# An antibody Fv against ribosomal protein uL23

## The starting design and its site

The starting design is an antibody Fv that sits across helices and neighboring strand and loop residues of the large ribosomal subunit protein uL23 from Methanothermobacter thermautotrophicus. All structures here are modeled, so every effect on binding is a prediction, not a measurement.

Target sequence: MDPYAVIMKPHVTEKSMNLIDQNNELAFVVMRKSTKKDVRRAFEELFAVKVERVNTQVTPRGQKIAYIKLAKEHSAEDIAVKLGVF

Starting design: VH: QVQLVQSGAEVKKPGSSVKVSCKASGGTFSKIEISWVRQAPGQGLEYLGWIFLNSGNKKYNEKFKGRVTITADKSTSTAYMELSSLRSEDTAVYYCARDEYYRGQRATPFAYWGQGTMVTVSS VL: DVVMTQSPLSLPVTLGQPASISCRSSQSIDENDFFISFYWFQQRPGQSPRRLIYKISNRDSGVPDRFSGSGSGTDFTLKISRVEAEDVGVYYCMQESPRRYTFGQGTKLEIK

Binder residues carry the prefix H: or L: for the heavy or light chain, and unprefixed residues belong to the target. Numbering is sequential along each chain.

The heavy chain makes mostly polar contacts. H:E33 and H:D99 form salt bridges with K82, H:K31 with E77 and H:K59 with E45, while CDR-H2 hydrogen-bonds to H74 and D78. The light chain covers a more hydrophobic surface: L:F34 lies against K9, P10 and L83, L:F35 against Y4, I7 and F47, and L:S97 and L:P98 against Y4.

## The light chain between Y4 and L83

Design 1 combines L:F34Y with L:S97Q and is predicted to bind about as well as the start, which remains the running best. The tyrosine keeps the old ring's contacts and adds a hydrogen bond to the L83 backbone, while glutamine rests on Y4 as serine did. The added bond brings no evident net gain.

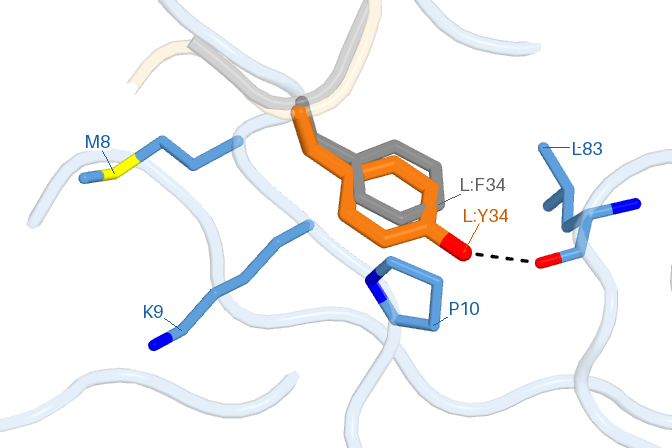
L:F34Y is shown near K9, P10 and L83, with the old side chain gray, the new one orange and target residues blue. Only one of the repeated predictions is pictured each time, with dashes for its possible hydrogen bonds; a bond that most other predictions lack is treated as absent in the text.

Design 2 pairs L:F34Y with L:S97R and is predicted to bind better, becoming the running best. L:Y34 again bonds to the L83 backbone, and L:F35 now also reaches M8 and L83. Only position L:97 differs from design 1, which points to the arginine. It too lies against Y4, where its flat, cationic end may suit the aromatic ring.

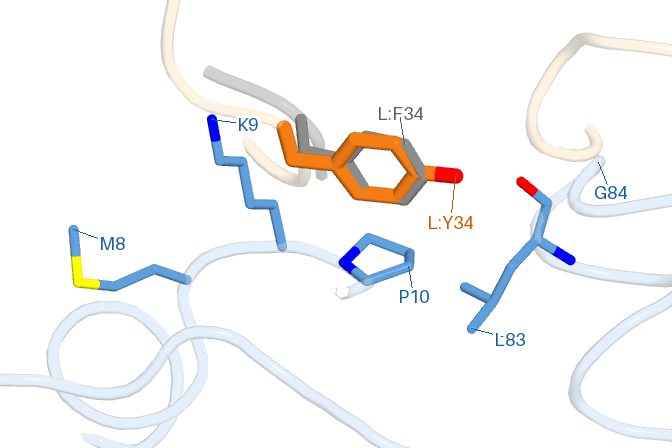
L:F34Y is shown beside K9, P10, L83 and G84.

In design 3, L:Y34F and L:R99S are predicted to be tolerated, leaving the running best unchanged. Phenylalanine trades the bond to L83 for nonpolar contact, and serine preserves the hydrogen bond that L:R99 makes to the L46 backbone. Neither the tyrosine hydroxyl nor this arginine's charge appears essential.

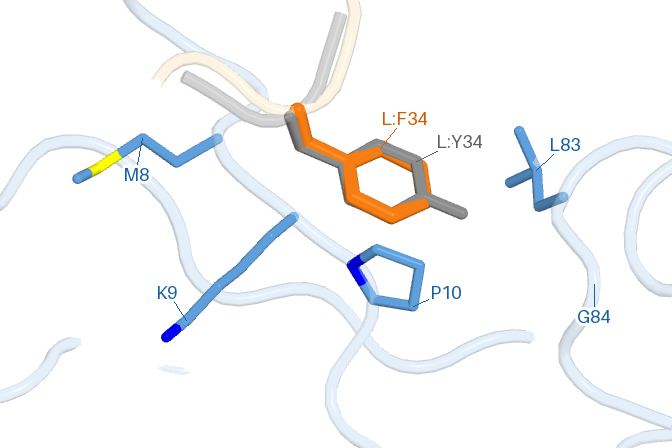
L:Y34F is shown with K9, P10 and L83.

## The heavy chain around H74 and K82

Design 4, with H:F29L, H:N57S and H:Q105R, is disfavored by the calculation and is not kept. Leucine gives up the phenylalanine's contact with V81, serine bonds to H74 where asparagine bonded to the A48 backbone, and position H:105 stays at the fringe. H:E33 also loses close contact with K82, and H:N54 its bond to D78. No single mutation can be blamed.

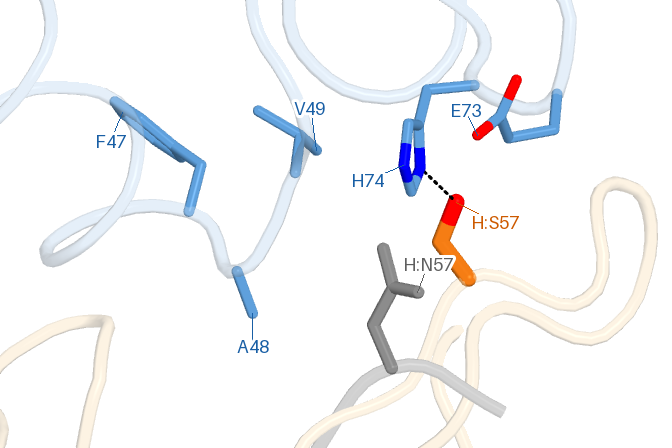
H:N57S is shown near A48, E73 and H74.

Design 5 makes H:Y101G alone, which is predicted to be advantageous and joins the running best. The tyrosine leaned on K82, whereas glycine has no lasting contact. Meanwhile the H:K31 backbone gains a hydrogen bond to K82, and L:I36 meets Y4. Removing the bulky ring may let neighboring loops settle around the lysine.

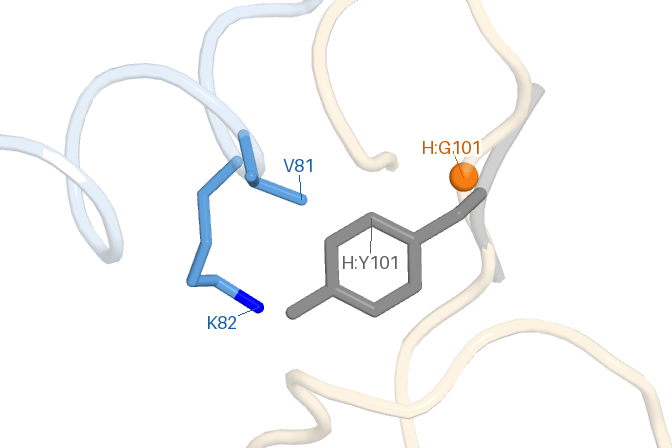
H:Y101G is shown beside V81 and K82.

## The Y4 and F47 patch and the K82 helix

Design 6 carries H:N57T, L:F35W and L:P98V and is less likely to bind, by the model, so it is set aside. Tryptophan adds a hydrogen bond to the I7 backbone, but threonine loses the bond to the A48 backbone, and valine the backbone bond that L:P98 made to Y4. These losses could outweigh any gain from the indole.

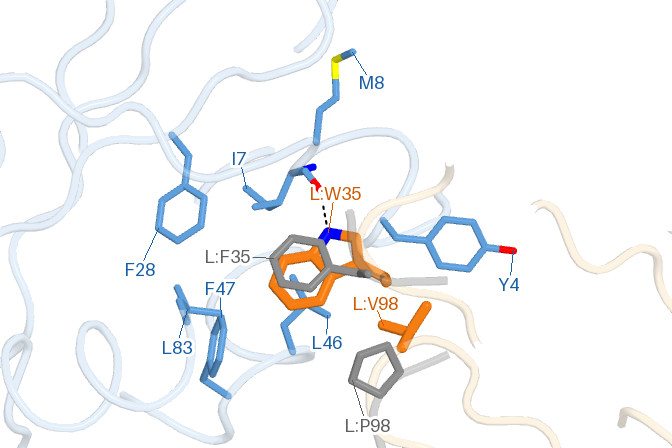
L:F35W and L:P98V are shown among Y4, I7, L46, F47 and L83.

Together, H:K31N, H:R103L and H:R106I in design 7 are expected to hurt greatly and are dropped. Asparagine keeps the backbone bond to K82 but loses the lysine's salt bridge with D78 and its contact with V81. Leucine only grazes F86, where H:R103 rested, while isoleucine still meets L83. The lost charge pairing is a plausible cause, though it is not isolated.

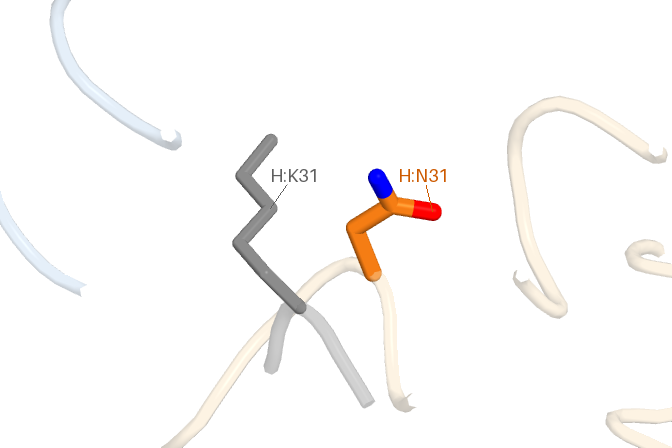
H:K31N is shown with the old binder laid onto the new pose and no target residue near enough to draw.

Design 8 introduces only L:R99L, which is predicted to be severely damaging and is rejected. Leucine lies against L46 and F47, but its side chain cannot hydrogen-bond to the L46 backbone. Heavy-chain contacts with D78 and K82 are lost too, suggesting that this polar anchor helps position the whole Fv.

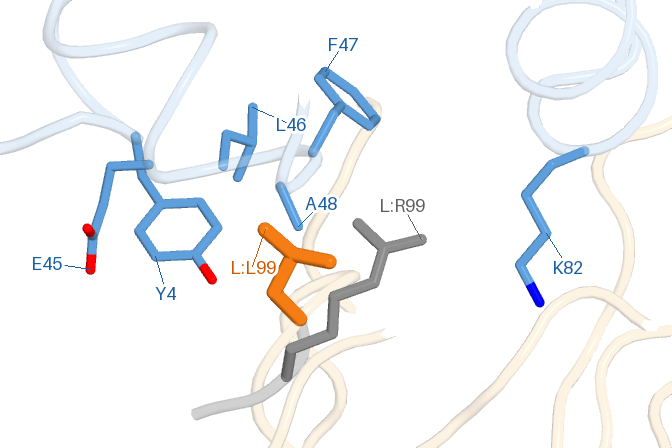
L:R99L is shown near E45, L46 and F47.

With H:E33W, L:R97M and L:P98W, design 9 is predicted to bind far worse, and design 5 stays the running best. The H:E33 salt bridge with K82 disappears, methionine leaves Y4, and position L:98 loses its backbone bond to Y4. Both tryptophans find hydrophobic partners, but in a different pose, perhaps because the original cannot accommodate their bulk.

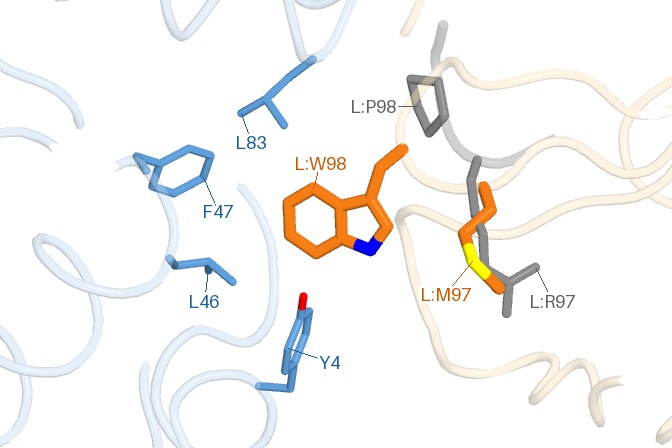
L:P98W and L:R97M are shown with Y4, L46, F47 and L83, with the old binder laid onto the new pose.

Design 10 brings H:K31H and H:G101V, which the calculation treats as about neutral, and neither is carried forward. Histidine replaces the salt bridge to D78 with a hydrogen bond and retains the other contacts of H:K31. Valine merely brushes V81 and K82, so glycine does not seem strictly required.

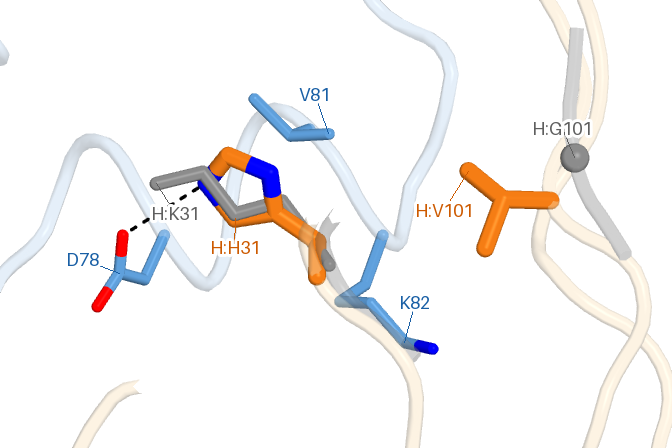
H:K31H and H:G101V are shown beside D78, V81 and K82.

Design 11, combining H:R106S and L:R97W, is much less likely to bind, by the model, and is discarded. The arginines lay against L83 and Y4, respectively. The new design cannot be placed reliably on the target, so there are no new contacts to explain the result.

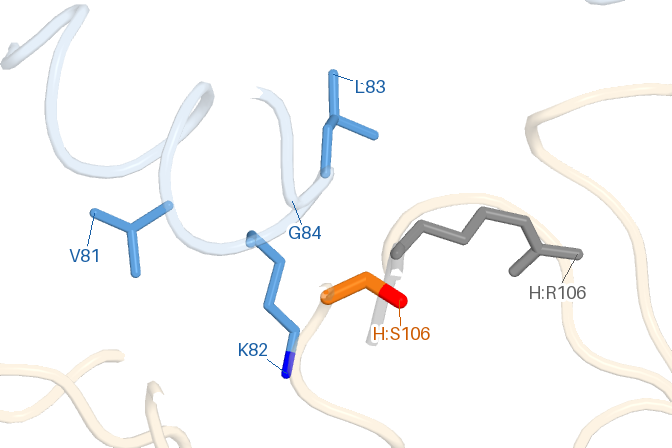
H:R106S is shown with V81, K82, L83 and G84.

In design 12, H:F29S, L:P98V and L:R99L are expected to hurt and are not retained. Serine removes only a marginal contact, but the light-chain mutations remove the hydrogen bonds to Y4 and the L46 backbone. This echoes designs 6 and 8, although the contacts do not explain why the penalty is milder than for L:R99L alone.

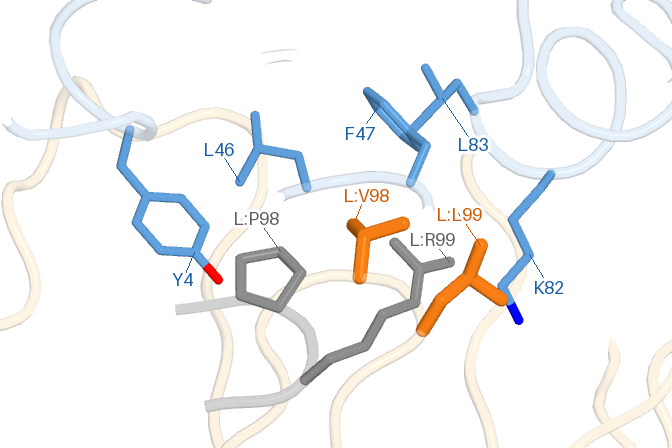
L:P98V and L:R99L are shown near Y4, L46, F47 and L83.

Design 13 makes the single mutation L:R99V and is strongly disfavored by the calculation, leaving design 5 in place. Valine touches F47 but forfeits the bond to L46, and H:K31 shifts from D78 to E77. Since serine keeps the L46 bond and is tolerated in design 3, hydrogen bonding probably matters more here than length or charge.

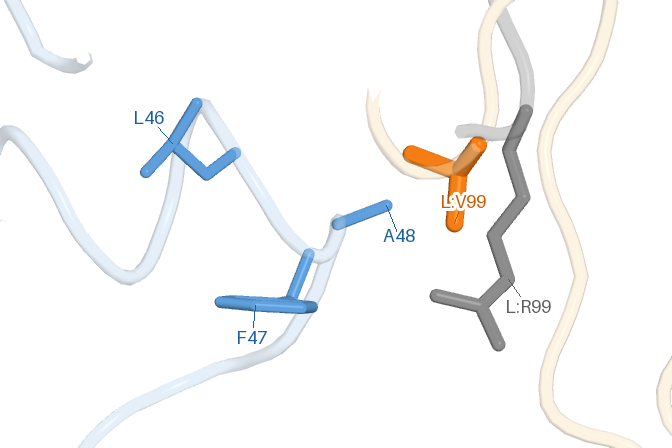
L:R99V is shown beside L46, F47 and A48, with the old binder laid onto the new pose.

## The A48 loop and the surface around I7

H:N57K and L:R97F, in design 14, are predicted to be highly damaging and are left behind. They replace an asparagine bonded to H74 and the A48 backbone, and the arginine on Y4. No dependable pose emerges, so the structural cause is unknown.

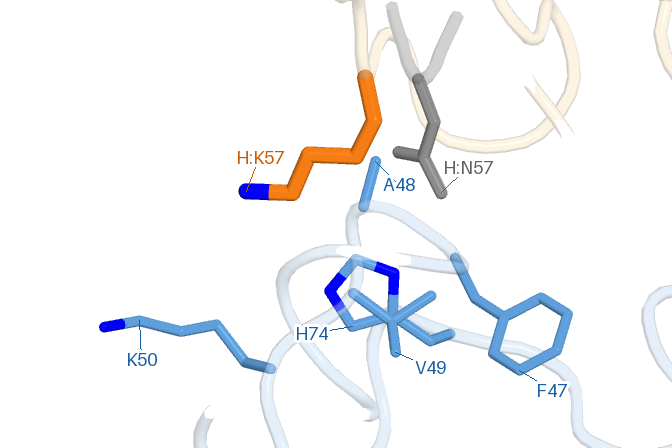
H:N57K is shown near A48, K50 and H74.

Design 15 combines H:R106P, L:Y34F and L:F35W and is favored by the calculation, becoming the running best. Proline maintains the contact with L83, and L:F34 touches that residue instead of bonding to its backbone. Tryptophan spans Y4, I7, L46, F47 and L83 and hydrogen-bonds to the I7 backbone, which phenylalanine cannot do. The H:G104 backbone also switches its bond from G84 to F86. The indole may contribute, but it also appears in the disfavored design 6, so credit belongs to the combination.

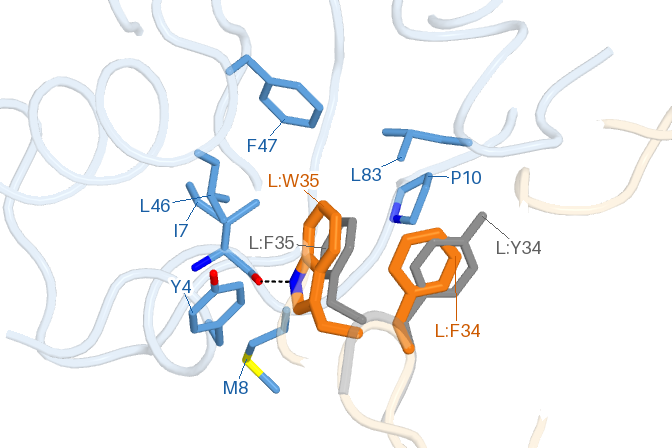
L:F35W and L:Y34F are shown among Y4, I7, P10, F47 and L83.

Design 16 introduces H:N57T, H:D99E and L:I36T, is predicted to bind much worse, and is not kept. Locally little changes: threonine at H:57 still meets A48, glutamate still pairs with K82, and position L:36 stays off the target. However, H:K31 loses close contact with D78 and V81 and its bond to K82. The longer acid may disturb the arrangement around K82, though its effect is not isolated.

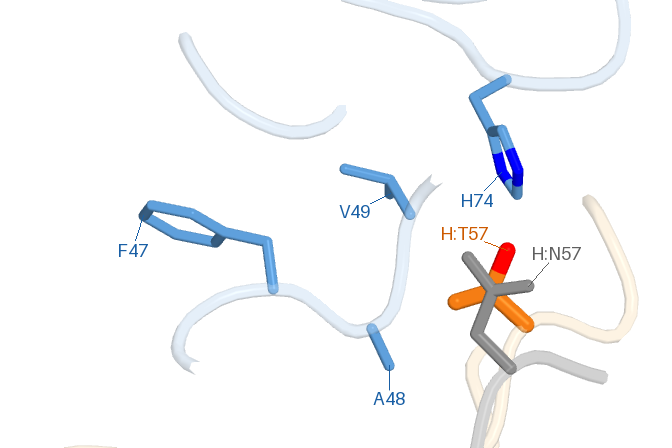
H:N57T is shown with F47, A48, V49 and H74.

## The interface as a whole

Design 15 is the overall best, predicted to bind far better than the start and with a confidently modeled interface. It carries H:Y101G, H:R106P, L:F35W and L:S97R.

Final design: VH: QVQLVQSGAEVKKPGSSVKVSCKASGGTFSKIEISWVRQAPGQGLEYLGWIFLNSGNKKYNEKFKGRVTITADKSTSTAYMELSSLRSEDTAVYYCARDEGYRGQPATPFAYWGQGTMVTVSS VL: DVVMTQSPLSLPVTLGQPASISCRSSQSIDENDFWISFYWFQQRPGQSPRRLIYKISNRDSGVPDRFSGSGSGTDFTLKISRVEAEDVGVYYCMQERPRRYTFGQGTKLEIK

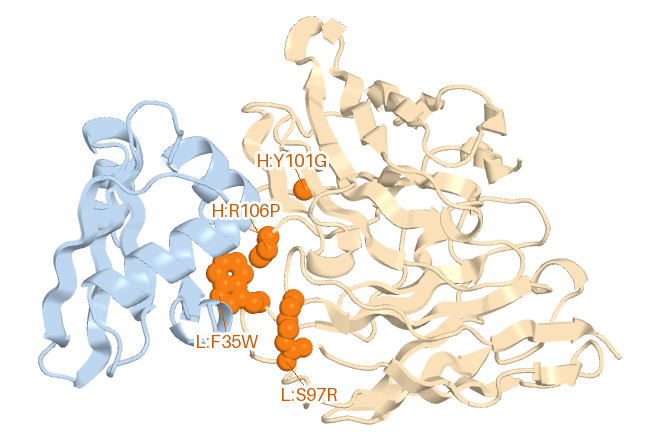
The final complex is shown with the target pale blue, the binder pale orange and side chains that differ from the start as orange spheres.

The predictions favor a binder that covers the target's hydrophobic patch while hydrogen-bonding to nearby backbone. This means aromatic residues at L:34 and L:35, arginine at L:97 and proline at L:98 against Y4, and a hydrogen-bond donor at L:99 for L46. In the heavy chain, they favor keeping H:E33 and H:D99 beside K82, a partner for D78 such as lysine or histidine at H:31, and little bulk at H:101. H:K59 pairs with E45, and arginine or proline at H:106 covers L83.

The clearest thing to avoid is an aliphatic residue at L:99. On weaker evidence from combined mutations, the predictions also disfavor hydrophobic residues at L:97, replacing L:P98 or H:N57, and enlarging the side chains that pair with K82.